The surface this antibody Fv covers on its target, a Nif11 domain-containing protein from Lentisphaerota, is mostly helical, with aromatic and aliphatic side chains among charged ones, and it extends onto a polar loop near the C-terminus.

Target sequence: MSKENIVLFYAHLERDPELRRKAMSFREIYEKQEDVIDAFINFAGKLGYEFTFREFMEHMYSQARERE

Starting Fv: VH: EVQLVESGGGLVQPGGSLRLSCAASGFTSIVYYLHWVRQAPGKGLEWVGLIEDFLGVTIYDPKFQDRATISADNSKNTAYLQMNSLRAEDTAVYYCARDESGILDYWGQGTLVTVSS VL: DIQMTQSPSSLSASVGDRVTITCRASRDISNYLNWYQQKPGKAPKVLIYYADELYEGVPSRFSGSGSGTDYTLTISSLQPEDFATYYCLQVYNPPLTFGQGTKVEIK

Folding the sequences together gives this model.
């Protein structure tokens, strides 16, 4: 479920330039990448895409192929 | 058409630094992973690290973490690898490669870094 | 770190031979293994991903198999253009790690 939400959220950002710009801005606002990731997670959650910091990092680490 | 072009290689002295560039073109996805992979002459492939280009999040092989920095400038579609404290064993061809689906399927031509006295 | 042990380091074979190359991971990598071909002076090219999926445009004489820790690349009928070095890459967990390579020479 959580990995699906990461993929679905990126798909939403691809369709909506204003949301994309806001999400991309986090890398400019925060110095630590942990804070950038936290801001991204909070933003996604407000839009209905729930996933945790651990789940995001596991997605990054595994580079698992999201088949479906 | 997707294209990756590395640049910035050359001859450096031990203890020196270099900044390599990876210019990307033809990509349409808003997020992808860009990897740096190197190959010493006559040797195998070695992964250095990656950057997730949307958020700027990086992951490194611990062997390089204290002296390598990967960054990206989305306005220029360019990623960078900064290497410091170079040693003779850092002599290699450095490739950048793109990963969209867990597959490093697009590779640049490589740029040679030679570290010698 | 996940270590990848590739064998053999080199081999010589004739056109038409069946060639097998193996990779062993130090732990279960759940089929997150890709195979690459590299010719001298060129960047690697992906052949197989997810252990057994043929990348688009790759000839069907290439196939992958295996699971868990043991994986195999097979060339069913070796062709002159298959003279190259082959690498496996685990993409299960960072740091991503390659096997040391297998040089295939055609006699």
């Amino acid at each position: 479920m959580s990995k699906e939400n990461i993929v679905l959220f990126y798909a939403h950002l691809e369709r909506d330039p204003e949301l994309r710009r806001k999400a991309m801005s986090f890398r400019e606002i925060y110095e630590k990448q942990e804070d950038v990731i936290d801001a991204f997670i909070n933003f996604a959650g407000k839009l209905g895409y729930e996933f945790t910091f651990r789940e995001f990092m596991e997605h990054m680490y595994s580079q698992a192929r999201e088949r479906e | 058409e997707v294209q990756l072009v590395e640049s910035g290689g050359g001859l450096v002295q031990p203890g020196g630094s270099l900044r390599l560039s990876c210019a990307a073109s033809g990509f349409t996805s808003i997020v992808y992973y860009l990897h740096w992979v190197r190959q010493a002459p006559g040797k195998g492939l070695e992964w250095v690290g990656l950057i997730e280009d949307f958020l700027g999040v990086t992951i490194y092989d611990p062997k390089f973490q204290d002296r390598a920095t990967i960054s990206a400038d989305n306005s220029k579609n360019t990623a960078y690898l900064q290497m410091n404290s170079l040693r003779a064993e850092d002599t290699a061809v450095y490739y950048c490669a793109r990963d969209e689906s867990g597959i490093l399927d697009y590779w640049g031509q490589g740029t040679l870094v030679t570290v010698s006295s | 770190d996940i270590q990848m042990t590739q064998s053999p380091s080199s081999l010589s074979a004739s056109v038409g031979d069946r060639v097998t190359i193996t990779c062993r991971a130090s732990r279960d990598i759940s089929n997150y293994l890709n195979w690459y071909q590299q010719k001298p002076g060129k960047a690697p090219k992906v052949l197989i991903y997810y252990a057994d999926e043929l990348y688009e445009g790759v000839p069907s004489r290439f196939s992958g198999s295996g699971s868990g820790t043991d994986y195999t690349l097979t060339i069913s009928s070796l062709q002159p253009e298959d003279f190259a070095t082959y690498y496996c890459l685990q993409v299960y967990n960072p740091p991503l790690t390659f096997g040391q390579g297998t040089k295939v020479e055609i006699k």

All structures and outcomes here are computed predictions, not measurements. Binder residues carry HC for the heavy chain or LC for the light chain, and unprefixed residues belong to the target. Numbering is sequential along each chain. Each mutant is built on, and compared with, the baseline, meaning the best design so far.

The HC p.Phe54Leu variant is predicted to be a much stronger binder than the starting design. In CDR-H2, the phenylalanine lies against Tyr10, Leu13, Arg20, Ala23, Met24 and Phe40. Leucine keeps all of these except Leu13 and gives up a backbone hydrogen bond to Arg27. Lost contacts hardly explain a gain, though a smaller, more adaptable hydrophobic side chain may sit more easily between these helices. This mutant becomes the baseline.

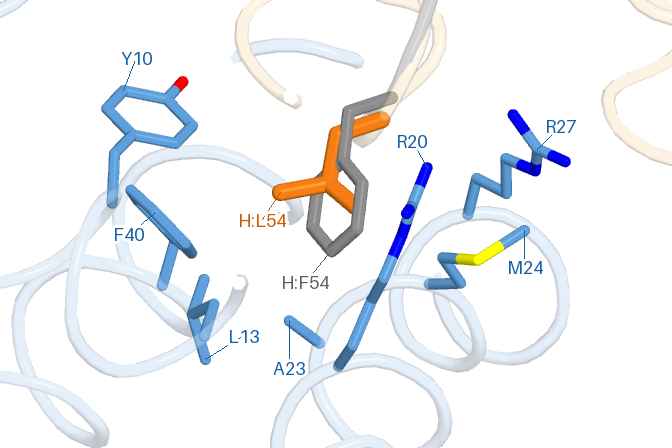
HC p.Phe54Leu, with the old side chain in gray, the new in orange, and target residues including Tyr10, Met24 and Phe40 in blue. Dashes in these pictures mark polar contacts in a single prediction; the discussion ignores those that don't recur across predictions.

The HC p.Ile30Val + p.Tyr32Asp variant is modelled to bind far less tightly than the baseline. In CDR-H1, the shorter valine still meets Glu14 but no longer reaches Arg20, and aspartate finds no steady partner where tyrosine grazed Arg20. The light chain gains contacts with Arg65, but the hydrogen bonds from HC Tyr33 to His59 and HC Glu52 to Tyr10 disappear. Neither change is kept.

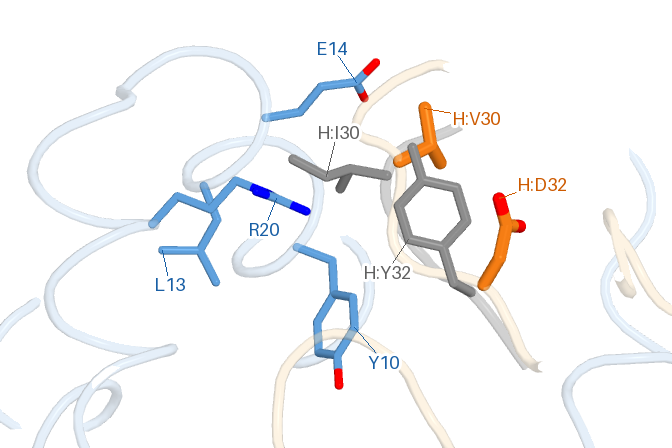
HC p.Ile30Val + p.Tyr32Asp beside Tyr10, Leu13, Glu14 and Arg20.

With HC p.Ile59Thr + p.Ser101Ile, the binder is expected to hold the target much less firmly. HC Ile59 spans Met57, Met60 and Tyr61, whereas the smaller, polar threonine reaches only Tyr61. In CDR-H3, HC position 101 trades a backbone hydrogen bond with Ala64 and contact with Arg67 for contact with Glu68. HC Tyr33 also leaves His59. Either change could be responsible, and both are dropped.

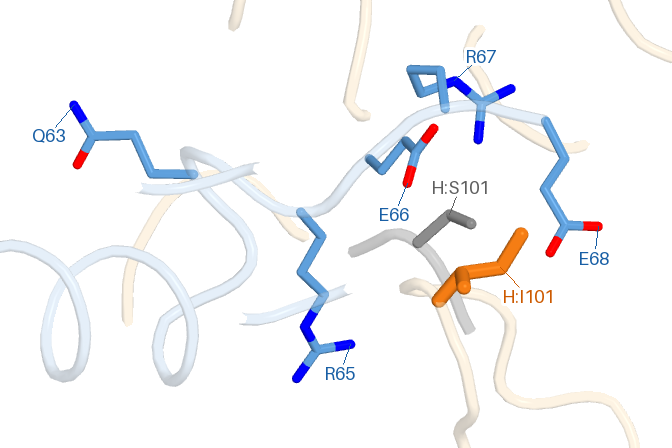
HC p.Ser101Ile with Gln63, Arg65, Glu66, Arg67 and Glu68.

The computed binding call for HC p.Tyr32Phe + p.Val57Pro is a large loss. In the baseline, HC Tyr32 brushes Arg20 and HC Val57 rests against Gln33, Ile37 and Met60. The mutant cannot be placed reliably on the target, so its contacts are unknown. Proline restricts the backbone and might distort CDR-H2, but that is conjecture. The baseline stands.

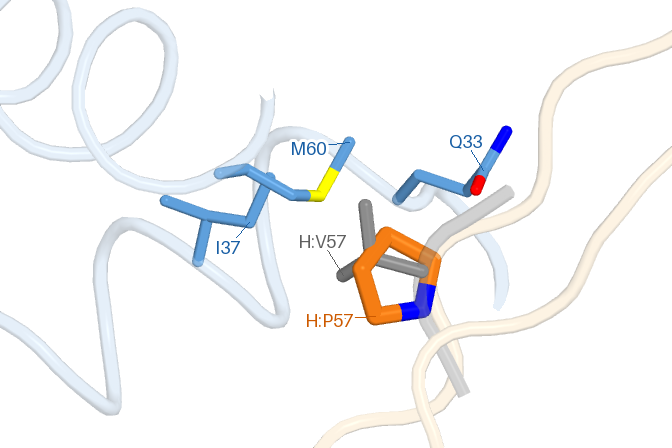
HC p.Val57Pro with Gln33, Ile37 and Met60.

For HC p.Tyr33Ile + p.Val57Ala, the predicted outcome is essentially unchanged engagement. Isoleucine keeps the tyrosine's contact with Met60 but loses Gln63 and His59, hydrogen bond included. Alanine still meets Gln33, Ile37 and Met60. New contacts from HC Leu50 to Met60, and from HC Glu52 to Phe56 and Met60, may compensate. The pair is not carried forward.

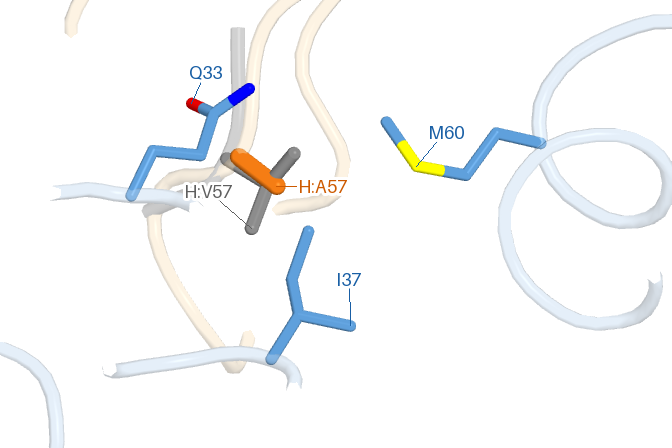
HC p.Val57Ala beside Gln33, Ile37 and Met60.

A quick look at HC p.Leu55Ile + LC p.Tyr50Gly: the pair seems to hurt predicted binding badly. Isoleucine touches Val36, Phe40 and Phe56 as leucine does, and LC position 50 only skims Arg65 before and after. Apart from a lost hydrogen bond between HC Tyr33 and His59, the contacts offer little explanation. Both changes are discarded.

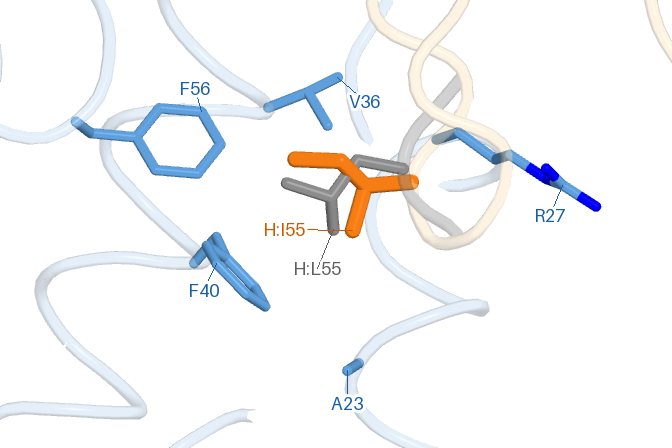
HC p.Leu55Ile among Ala23, Arg27, Val36, Phe40 and Phe56.

The HC p.Leu50Val + p.Gly102Phe variant is predicted to be a far weaker binder. Valine loses the leucine's light touch on Met60 and Tyr61. Phenylalanine settles on those same residues, whereas the glycine only grazed Gln63 and Ala64, and HC Tyr33 loses its hydrogen bond to His59. Added hydrophobic contact does not guarantee a gain, and the baseline stays.

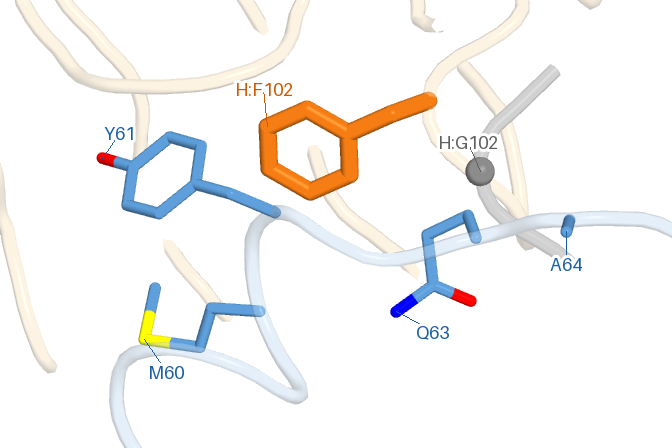
HC p.Gly102Phe with Met60, Tyr61, Gln63 and Ala64.

The modelled complex with the HC p.Gly102Tyr variant is much less tight than the baseline's. Tyrosine leans on Gln63 and hydrogen-bonds to the backbone of His59, but HC Tyr33 parts from His59 and HC Glu52 loses its hydrogen bond to Tyr10. This change is tested alone, and its bulk plausibly disturbs the surrounding interface. Glycine is retained.

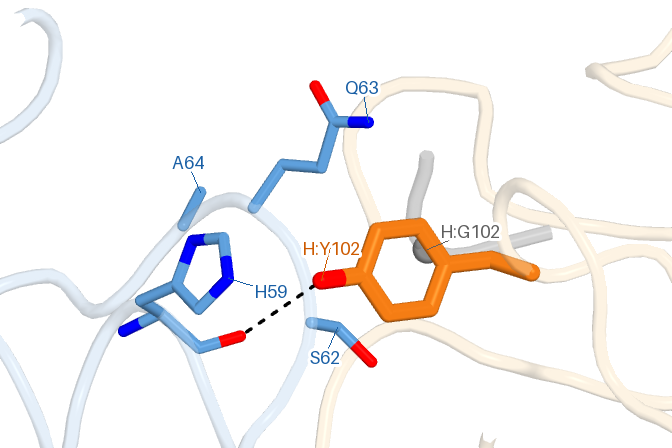
HC p.Gly102Tyr near His59, Ser62, Gln63 and Ala64.

With HC p.Asp99Leu + p.Ser101Asp, the binder is expected to hold the target more firmly. HC Asp99 only skims Gln63, while leucine lies against Met60 and Tyr61. HC His35 gains contact with Tyr61 and a hydrogen bond to the Met60 backbone, and HC Leu50 closes on Met60. Better coverage of this hydrophobic patch may outweigh the losses: HC position 101 leaves Ala64 and Arg67 to graze Gln63, and HC Thr58 drops a hydrogen bond to Gln33. Both changes enter the baseline, with shared credit.

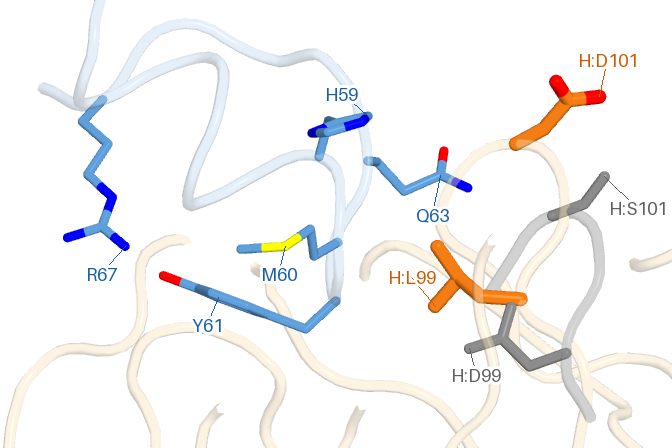
HC p.Asp99Leu + p.Ser101Asp with His59, Met60, Tyr61, Gln63 and Arg67.

The computed binding call for HC p.Gly102Tyr + p.Asp105Ala is a loss. Tyrosine reaches Val7, Gln63 and Ala64 where glycine made only glancing contacts, and HC position 105 has no steady partner in either form. HC His35 loses its hold on Met60 and Tyr61, and HC Leu50 leaves Met60, suggesting that the ring comes at that patch's expense. The pair is set aside.

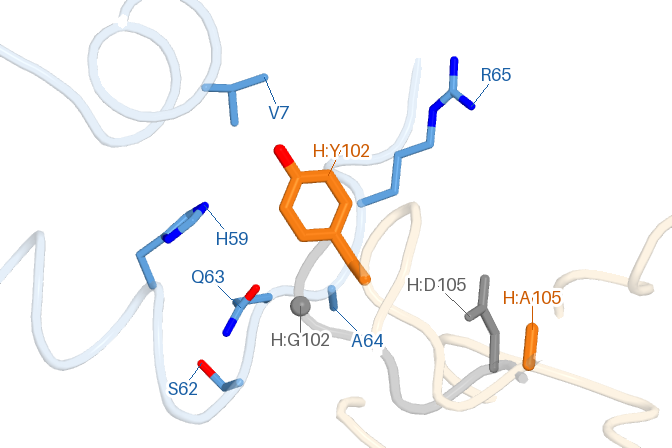
HC p.Gly102Tyr + p.Asp105Ala with target residues including Val7, Gln63 and Ala64.

For HC p.Val31Ile + p.Gly102Tyr, the predicted outcome is a large loss of engagement. Isoleucine reaches Tyr10, Leu13 and Arg20, where the baseline's valine has no steady contact, and tyrosine meets His59, Gln63 and Ala64. However, HC Tyr32 and HC Tyr33 come off Tyr10, and HC His35 loses its bond to the Met60 backbone. The larger side chains appear to displace existing interactions, and neither is kept.

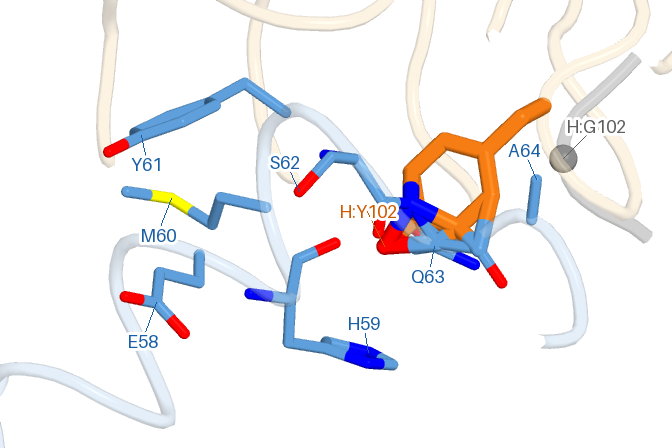
HC p.Gly102Tyr, with the old binder laid onto the new pose, beside Glu58 through Ala64.

A quick look at HC p.Glu52His + p.Asp53Asn: the pair seems to help predicted binding. Histidine preserves the hydrogen bond to Tyr10 and the contact with Met60, while its other packing shifts from Tyr10 to Phe56. Asparagine merely brushes Arg27, giving up a backbone hydrogen bond. HC Thr58 regains its bond to Gln33 and HC Val31 meets Tyr10, though HC Leu54 leaves Tyr10 and Ala23. Removing negative charge beside a hydrophobic surface may ease burial, but neither change is tested alone. Both join the baseline.

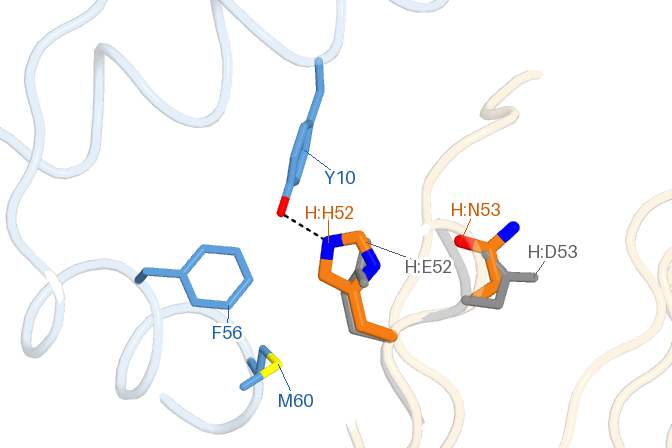
HC p.Glu52His + p.Asp53Asn with Tyr10, Phe56 and Met60.

The HC p.Tyr33Phe variant is predicted to bind about as well as the baseline. Removing the hydroxyl eliminates hydrogen bonds to Tyr10 and His59, yet the ring stays against both residues and Met60. Those bonds seem dispensable here, or are offset by gains such as a backbone hydrogen bond from HC Val31 to Glu14. Tyrosine stays.

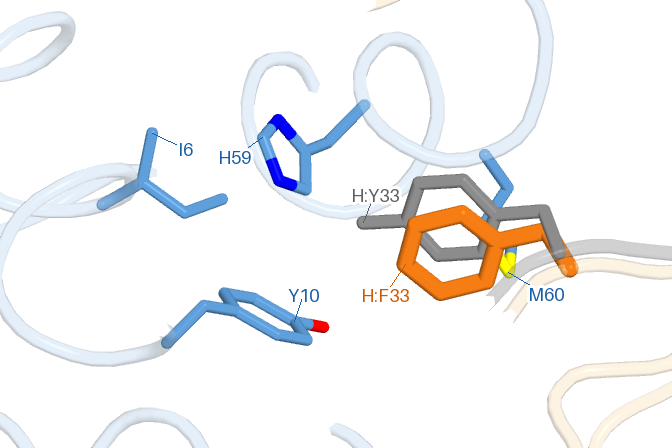
HC p.Tyr33Phe among Ile6, Tyr10, His59 and Met60.

The modelled complex with the HC p.Val57Ala + p.Gly102Arg variant is less tight than the baseline's. Alanine keeps the valine's contacts with Ile37 and Met60. Arginine touches Ser62 but forfeits the glycine's backbone hydrogen bond to Gln63, while HC Tyr33 leaves Tyr10 and HC His35 loses its bond to Met60. Earlier mutants make arginine the likelier cause, without proving it. Neither change is adopted.

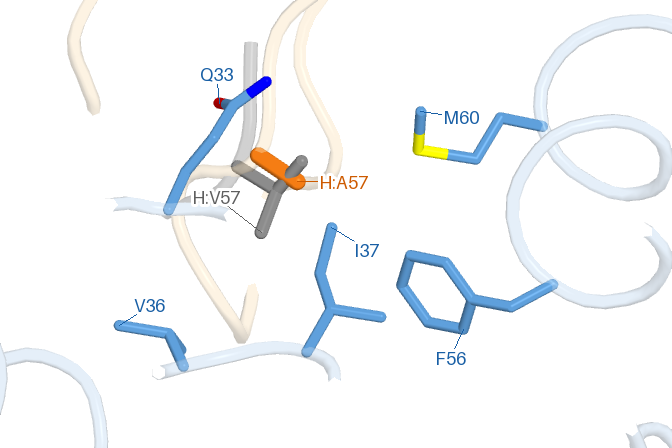
HC p.Val57Ala with Gln33, Val36, Ile37, Phe56 and Met60.

With LC p.Val91Pro, the binder is expected to hold the target about as firmly as before. Proline rests on Ser62 from CDR-L3, as valine does. The hydrogen bond from HC Gly102 to Gln63 and the salt bridge from LC Glu53 to Arg65 vanish at no evident cost. The baseline is unchanged.

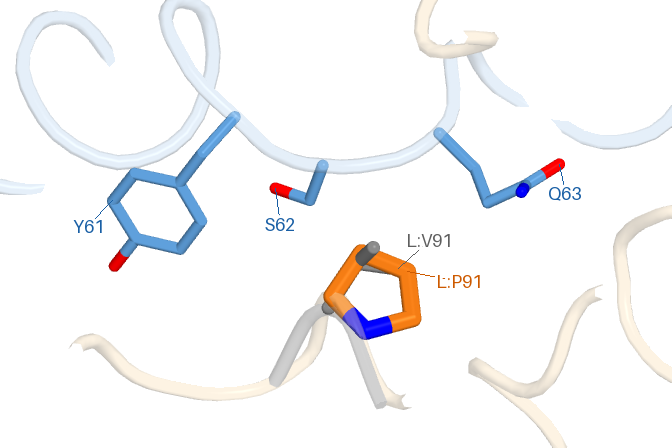
LC p.Val91Pro beside Tyr61, Ser62 and Gln63.

The best design carries HC p.Glu52His + p.Asp53Asn + p.Phe54Leu + p.Asp99Leu + p.Ser101Asp. It is predicted to bind far better than the starting Fv, and its interface is modelled with confidence.

Final Fv: VH: EVQLVESGGGLVQPGGSLRLSCAASGFTSIVYYLHWVRQAPGKGLEWVGLIHNLLGVTIYDPKFQDRATISADNSKNTAYLQMNSLRAEDTAVYYCARLEDGILDYWGQGTLVTVSS VL: DIQMTQSPSSLSASVGDRVTITCRASRDISNYLNWYQQKPGKAPKVLIYYADELYEGVPSRFSGSGSGTDYTLTISSLQPEDFATYYCLQVYNPPLTFGQGTKVEIK

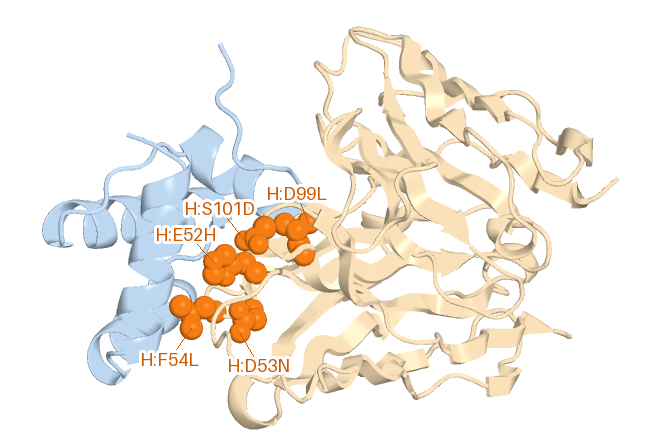
The whole final complex, with the target in pale blue, the binder in pale orange, and side chains that differ from the start as orange spheres.

Against this target, the predictions favor hydrophobic coverage of the helices, mainly by the heavy chain. HC Leu50 and HC Leu99 cover Met60 and Tyr61, with HC Ile59, LC Pro94 and LC Leu96 also around Tyr61. HC Leu55 meets Phe40 and Phe56, and HC Val57 meets Ile37 and Met60. At HC position 54, beside Met24, leucine in place of phenylalanine is the only gain traced to a single change. Histidine and asparagine at HC positions 52 and 53 are favored as a pair, as are leucine and aspartate at HC positions 99 and 101.

Polar contacts complete the modelled interface: HC His35 bonds to the Met60 backbone, HC His52 to Tyr10 and HC Thr58 to Gln33, while the light chain lines the C-terminal loop. HC position 33 accepts tyrosine or phenylalanine, and LC position 91 valine or proline.

The predictions argue most consistently against a bulky replacement for HC Gly102, since every mutant with one fares worse despite its new contacts. Proline at HC position 57, threonine at HC position 59 and isoleucine at HC position 55 also warrant caution, though each appears only alongside another change.